# Substitutions in a minibinder against a Holdemanella tetraphosphatase

The target was the symmetrical bis(5'-nucleosyl)-tetraphosphatase from Holdemanella. The binding site lay along its N-terminal helices and an adjoining stretch from later in the chain, where aromatic and aliphatic side chains sat among charged ones. All structures and outcomes described here were computed, and none was measured.

Target sequence: MELFAKRVLRYIYRNRLYVKDFVASRLTEKRYKHSLSVAKLCEEFALNNGYDMHIAYYIGLFHDIAKYMPKDEMVKWMNSICPENMEYPVAVWHGFVGAAVTKDIFLIDDPIVYNAIYHHVLGTSQDPYAMMVFCADKLDPLRGYDSSKLIEICNKDIKKGFDLVVQQNREYLKRG

Starting minibinder, 63 residues: SILFRLLKFLIAISSSQNSAAAKKRFKNKIKDIVKFAAKNNTDSEDKLTEEELKKIMKKIEKI

The two are predicted to dock like this:
């Protein structure tokens, strides 16, 4: 029974069945298009850096899954997962909660997926998949910026691209 | 278990469908995938019996 269930799960996973409709049901159309764009960038970064393109796609697709969660439900999740992080602005919480929601419902329970989504808002993980989604989220072409130079760098060397995006993000925040 | 994670995921997808017709189409697609996987199983140690396949199909119908 379990090996058979694993084969069915793998088929759904490899063929990306049903996941886009599920994610779209939790988001606005604009946010879903962003999530799909981030998923495609993560897939591209993983492929070009020699990592698993399927895991990276799913990380990107799910990264904002908790973005529009009602605050009362969000507080319940935060109290269960990481109450110490409630000191961060509420706008940051969807990363922590999105990781937990994804762990709860997604086809596989992989620490790589959890870690990448958990850390994607603040860019606080050195795991390559966490770097990919942080960069893809910041560099998404749908944001209206020309990020083609940094995307090219991330495709050649995700660690180098990540360090540059972190530096750019820190400089942006200091100006504000 | 892997079976539990699969069923939990399928329940989440079913709950996101907009209509009874959409849920029925989803369930039929999953039944077809399970039948295909059962028919093309090359691992003799984990072949499903007809009764085990019927049991899985009943669980899918409840989604």
């Amino acid at each position: 029974m379990e090996l058979f269930a694993k084969r069915v799960l793998r088929y759904i996973y490899r063929n990306r069945l049903y996941v886009k409709d599920f994610v779209a049901s939790r988001l606005t159309e604009k946010r879903y298009k962003h999530s799909l764009s981030v998923a495609k960038l993560c897939e591209e970064f993983a492929l070009n850096n020699g990592y698993d393109m399927h895991i990276a796609y799913y990380i990107g697709l799910f990264h904002d899954i908790a973005k529009y969660m009602p605050k009362d439900e969000m507080v319940k999740w935060m109290n269960s997962i990481c109450p110490e992080n409630m000191e961060y602005p509420v706008a940051v919480w969807h990363g922590f909660v999105g990781a937990a929601v994804t762990k709860d419902i997604f086809l596989i329970d992989d620490p790589i997926v959890y870690n990448a989504i958990y850390h994607h808002v603040l860019g606080t993980s050195q795991d390559p998949y966490a770097m990919m989604v942080f960069c893809a989220d910041k560099l998404d072409p749908l944001r209206g910026y020309d990020s083609s130079k940094l995307i090219e760098i991330c495709n050649k060397d995700i660690k180098k691209g990540f360090d540059l995006v972190v530096q750019q993000n820190r400089e942006y925040l200091k100006r504000g | 278990s892997i079976l539990f994670r699969l069923l939990k995921f399928l329940i989440a997808i079913s709950s996101s469908q907009n209509s009874a017709a959409a849920k029925k189409r989803f369930k039929n697609k999953i039944k077809d995938i399970v039948k295909f996987a059962a028919k093309n199983n090359t691992d003799s140690e984990d072949k499903l019996t007809e009764e085990e396949l019927k049991k899985i199909m009943k669980k899918i119908e409840k989604i």

Helix 1 of the starting binder ran from target E2 to F22. Helix 2 covered target Y18, Y11 and F4, while the following loop and helix 3 met target M1 and F4. Each step made substitutions in the best binder so far, called the reference, and was compared with it.

## Step 1: S16→A

S16→A in helix 1 was predicted to be tolerated. The serine had only grazed target F22 and S25, and alanine was similarly peripheral beside D21 and S25, suggesting that the hydroxyl contributed little. The starting design remained the reference.

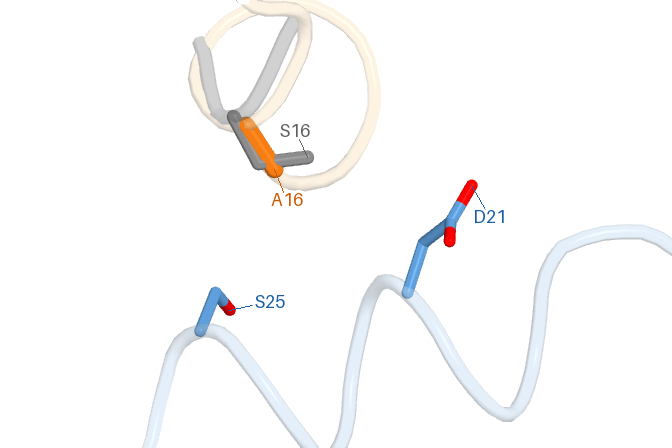
S16→A near target D21 and S25, with the old binder overlaid on the new model, the old side chain gray, the new one orange and target residues blue. Here and below, any dashes link polar atoms that lie close in one sampled model; only those that persist from model to model count as bonds in the text.

## Step 2: I56→Y

The helix 3 substitution I56→Y made no appreciable predicted difference and was not kept. Tyrosine preserved the packing against target M1 and F4, reached A5, and hydrogen-bonded to the backbone of M1 and A5. Additional contacts did not in themselves make a better design.

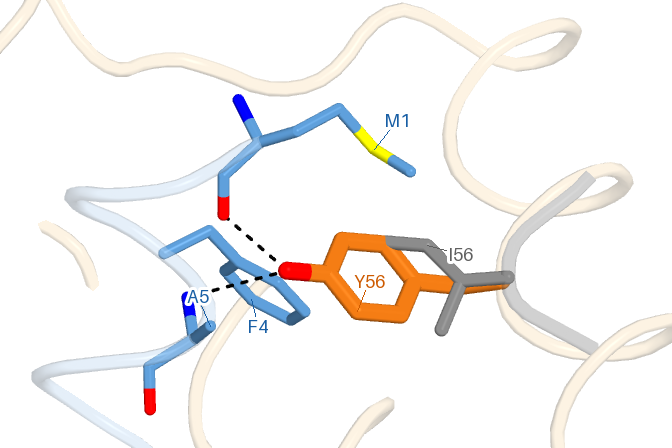
I56→Y with target M1, F4 and A5.

## Step 3: K8→N

A predicted loss followed K8→N in helix 1. The lysine had no persistent target contact, and the variant could not be placed reliably, so the contacts offered no explanation. Asparagine's weaker preference for helices, or the removal of a positive charge, may have contributed.

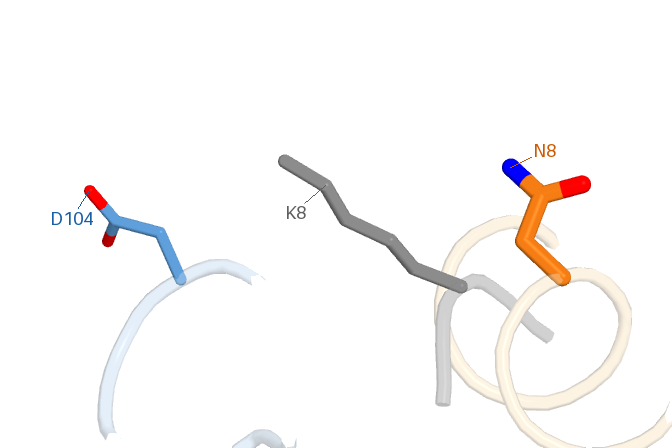
K8→N with target D104.

## Step 4: F9→M + L48→W

F9→M + L48→W was predicted to be severely damaging. Binder F9 in helix 1 had rested against target I12 and F106, and loop residue L48 against target M1 and F4. The variant had no dependable binding geometry. Removing a ring from one hydrophobic patch or crowding the other with tryptophan could each have been responsible.

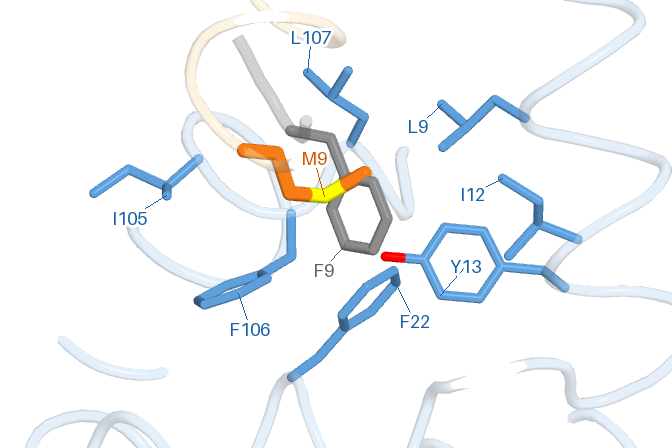
F9→M amid target L9, I12, Y13, F22, I105, F106 and L107.

## Step 5: S1→E + K29→L

Combining S1→E + K29→L gave a predicted loss. The binder's terminal serine had brushed target E2, and K29 in helix 2 had lain against target Y18. The new complex was too uncertain to interpret. Repulsion between glutamates and the removal of lysine beside the aromatic ring were both plausible causes.

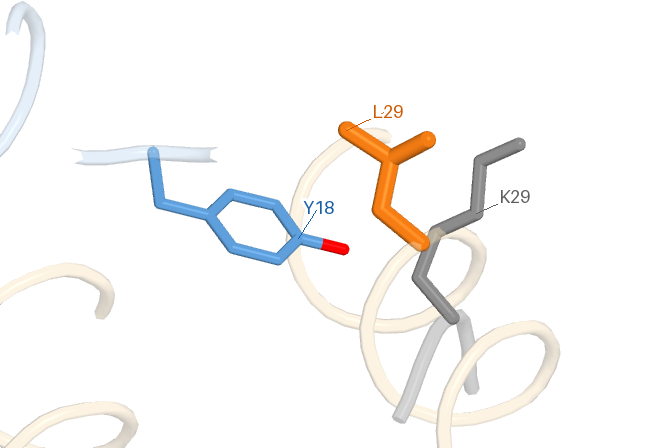
K29→L beside target Y18.

## Step 6: F26→L

F26→L in helix 2 was predicted to be damaging. Phenylalanine had packed against target Y18, whereas the leucine variant found no well-defined position on the target. A smaller aliphatic group was probably a poor replacement for the contact between aromatic rings.

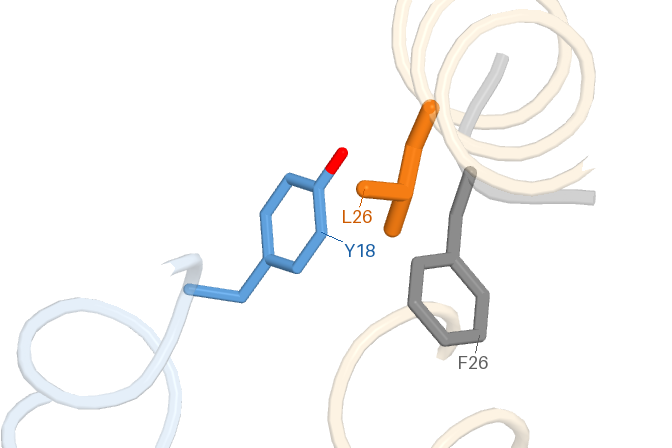
F26→L beside target Y18.

## Step 7: A37→L

A37→L in helix 2 was predicted to be advantageous, and the variant became the reference. Alanine had reached only target F4. Leucine also packed against R7, V8 and Y11 and made a backbone hydrogen bond with R7, although binder N41 stopped packing on that arginine. The larger side chain appeared to fill unused space along the target's first helix.

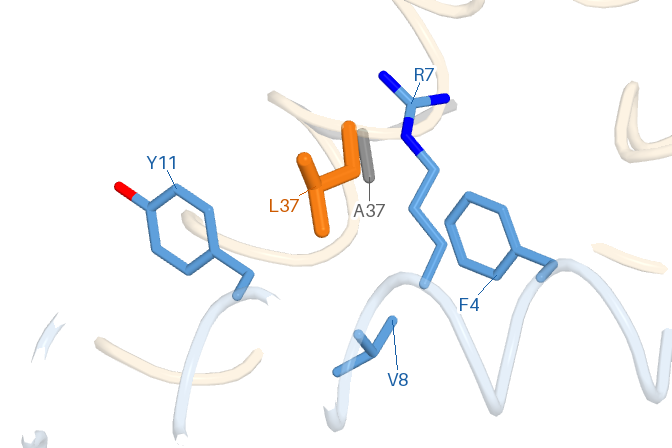
A37→L among target F4, R7, V8 and Y11.

## Step 8: L3→V

The prediction for L3→V in helix 1 was neutral, and leucine stayed. Valine retained the packing on target M1 and the backbone hydrogen bond to E2, but leaned on E2 in place of A5. Elsewhere, binder F9 gained contact with target L9. A smaller hydrophobic residue seemed sufficient at position 3.

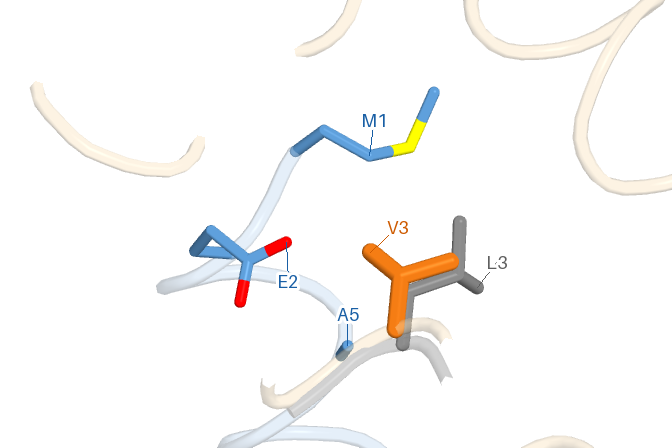
L3→V with target M1, E2 and A5.

## Step 9: R5→I

R5→I in helix 1 produced a large predicted loss. In the reference, arginine lay against target L107 and formed a salt bridge with D109. With isoleucine, no reliable complex emerged. The short, branched side chain presumably lacked the reach and polar tip suited to this target loop.

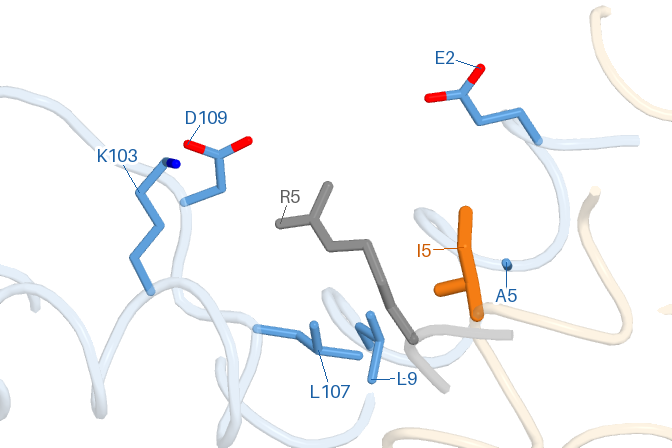
R5→I with target E2, A5, L9, K103, L107 and D109.

## Step 10: K29→I

K29→I was predicted to be strongly damaging. Lysine had packed on target Y18, and its replacement left the binder's placement unresolved. Together with step 5, this suggested that branched hydrophobic residues suited the position less well than a flexible, charged one, although leucine had not been tested alone.

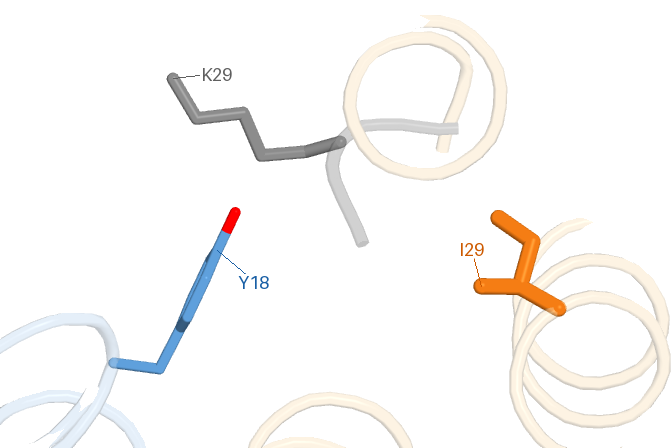
K29→I near target Y18, with the variant overlaid on the earlier design's model.

## Step 11: I33→L

A large predicted gain came from I33→L in helix 2, which joined L37 in the reference. Leucine kept the contact with target Y11 and extended to I12. Binder I30, N41 and D46 gained packing on target Y18, R7 and F4, respectively, while binder K29 lost its contact with Y18. Moving the branch point away from the backbone probably improved the fit and favored the helix, with no change in side-chain size.

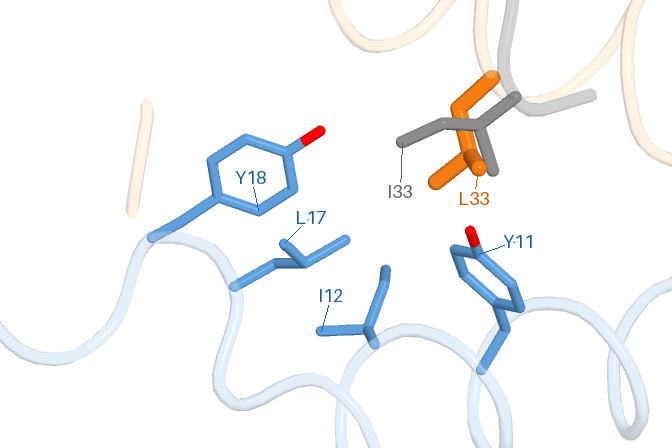
I33→L with target Y11, I12, L17 and Y18.

## Step 12: I2→M + A38→G

The pair I2→M + A38→G brought a steep predicted loss. Binder I2 had packed on target A5 and K6, with a backbone hydrogen bond to E2, and binder A38 had touched target F4. No trustworthy arrangement was obtained for the variant. Glycine may have loosened helix 2, but its effect could not be separated from that of methionine.

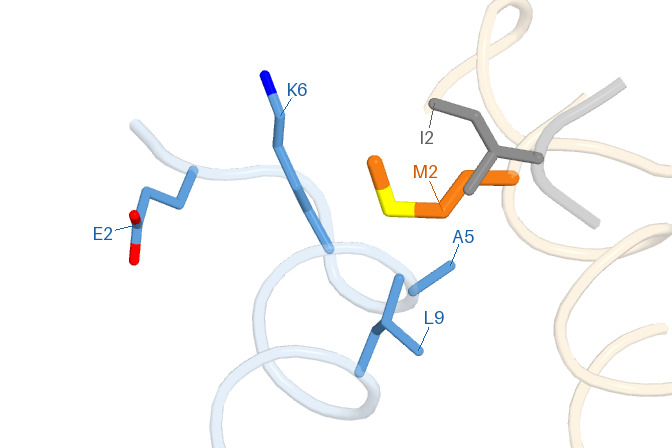
I2→M with target E2, A5, K6 and L9.

## Step 13: L37→I

L37→I was predicted to be highly damaging. Leucine had packed against target F4, V8 and Y11 and made a backbone hydrogen bond with R7, while the isoleucine variant could not be positioned with confidence. As at binder position 33, shape seemed decisive, with branching next to the backbone less suitable.

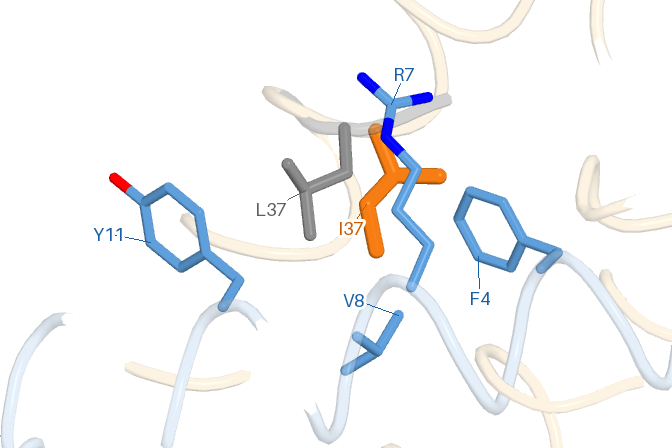
L37→I among target F4, R7, V8 and Y11, with the variant overlaid on the earlier design's model.

## Step 14: R5→M

R5→M led to a large predicted loss. Arginine packed on target L107 in this reference, and the methionine variant had no clear binding mode. Since both branched and unbranched nonpolar replacements fared badly, the charged, hydrogen-bonding end of arginine was probably what mattered.

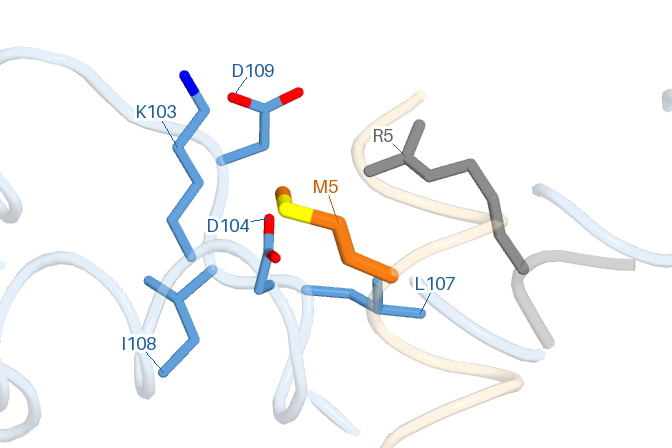
R5→M near target K103, D104, L107, I108 and D109, with the variant overlaid on the earlier design's model.

## Step 15: S16→A + E45→G

S16→A + E45→G was predicted to be advantageous, and both substitutions were carried forward. Binder residue 16 packed on target F22 before and after, and loop residue 45 stayed at the fringe of target L3, so the contacts did not explain the gain. Alanine may have steadied helix 1, or glycine eased the loop. S16→A alone had been neutral, but in an earlier design, which left the credit unassigned.

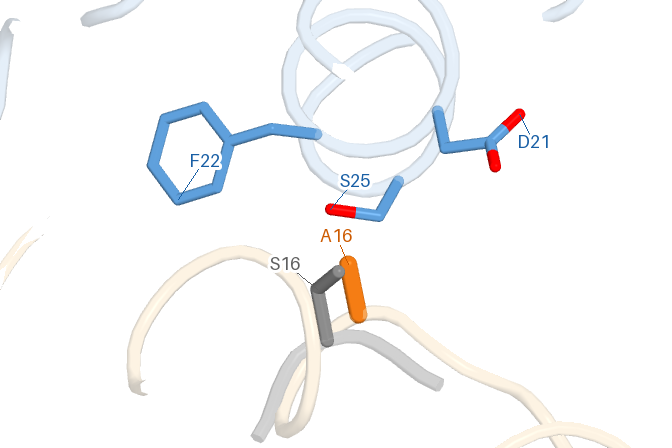
S16→A with target D21, F22 and S25.

## Step 16: I2→L + L37→G

I2→L + L37→G caused a severe predicted loss. In the reference, binder I2 lay on target A5 and K6, and L37 on target F4, R7, V8 and Y11. The variant's interface could not be established. Removing the leucine side chain was the likelier cause, given steps 7 and 13, although I2→L was not examined separately.

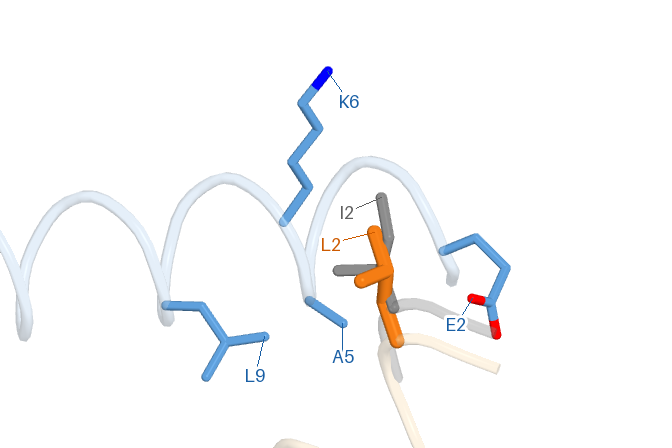
I2→L with target E2, A5, K6 and L9.

## Step 17: F9→M + Q17→R

Together, F9→M + Q17→R were predicted to be damaging. Methionine kept the contact with target I12 but exchanged V19 and L107 for L9, I105 and F106. In the binder loop, arginine turned a marginal contact with target D21 into packing and a salt bridge. Meanwhile, binder R5 and K8 lost their hydrogen bonds to the backbone of target F106 and D104, respectively. These disturbances along helix 1 may have outweighed the new charge pair.

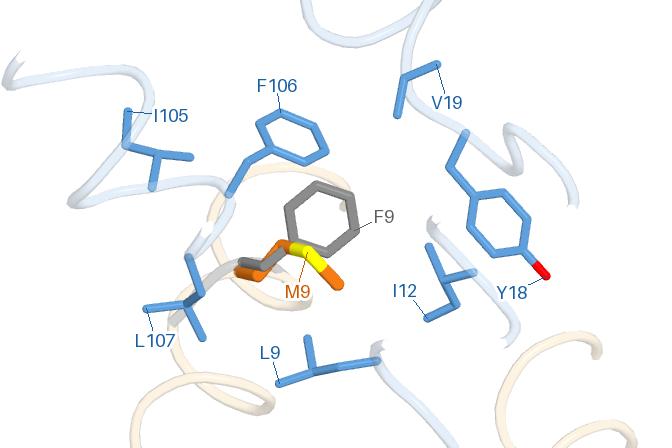
F9→M amid target L9, I12, Y18, V19, I105, F106 and L107.

## Step 18: L3→N + A16→I

A large predicted loss accompanied L3→N + A16→I. Asparagine still touched target M1 but lost the packing on A5 and the backbone hydrogen bond to E2. Isoleucine spread from target F22 to D21 and S25. Binder I2 and L6 gained contact with target L9, while binder K8 and F9 parted from target D104 and L107, respectively. Polarity at one end of helix 1, or bulk at the other, may have shifted it.

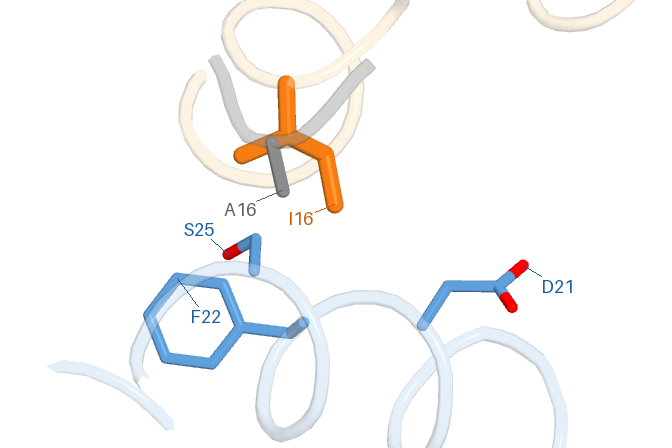
A16→I with target D21, F22 and S25.

## Step 19: A12→L + N41→Q

A12→L + N41→Q was predicted to be damaging, and the reference stood. Leucine packed on target F22 as alanine had, and the loop glutamine only skimmed target F4 and R7, much as asparagine had skimmed R7. Binder L6 gained contact with target L9, but K8 again lost its packing and hydrogen bond with target D104. The bulkier residue 12 may have displaced helix 1, though neither substitution was isolated.

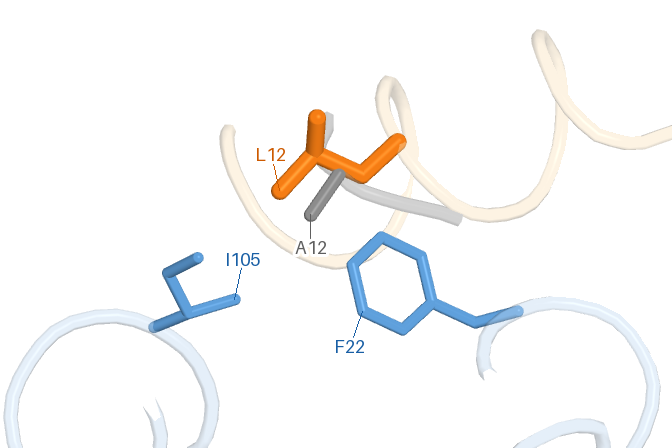
A12→L with target F22 and I105.

## The design carrying S16→A + I33→L + A37→L + E45→G

The best design was the reference set in step 15. It showed a large predicted gain over the start, and its interface was modelled with confidence.

Final sequence: SILFRLLKFLIAISSAQNSAAAKKRFKNKIKDLVKFLAKNNTDSGDKLTEEELKKIMKKIEKI

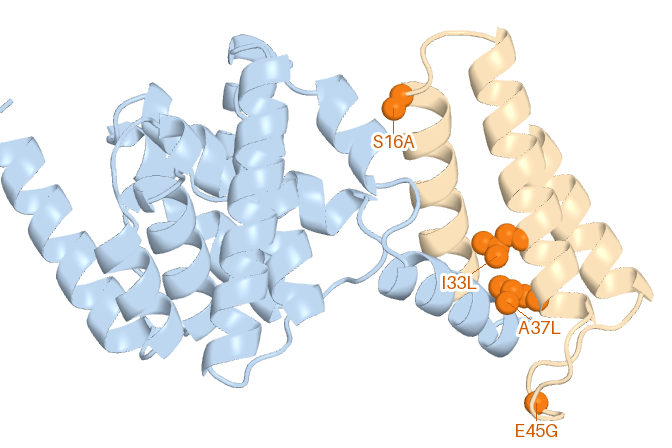
The final complex, with the target pale blue, the binder pale orange and side chains that differ from the start as orange spheres.

## What the predictions favored

The clearest preference was for leucine at binder positions 33 and 37, covering the target surface formed by F4, R7, V8, Y11 and I12. Isoleucine was much poorer at both. Around them, binder V34, A38, L48 and I56 enclosed target F4, while F26 and I30 met target Y18, with phenylalanine preferred to leucine at 26.

Along helix 1, the favored design placed hydrophobic I2, L3 and L6 against the target's N-terminal segment and F9 against target I12, V19 and L107. Alanines at 12 and 16 faced target F22. Variants with methionine at 9 or more bulk at 12 or 16 fared worse, though always alongside a second substitution. Long, basic side chains suited the polar edge: binder R5 hydrogen-bonded to the backbone of target K103, F106 and L107, and binder K8 formed a salt bridge with target D104.

The predictions argued against nonpolar replacements for binder R5 or K29, asparagine at 8 and, less certainly, glycine within helix 2. Extra contacts at 17 or 56 came with no overall gain. They favored closely fitted hydrophobic packing along the target's first helix, with the neighboring polar contacts left intact.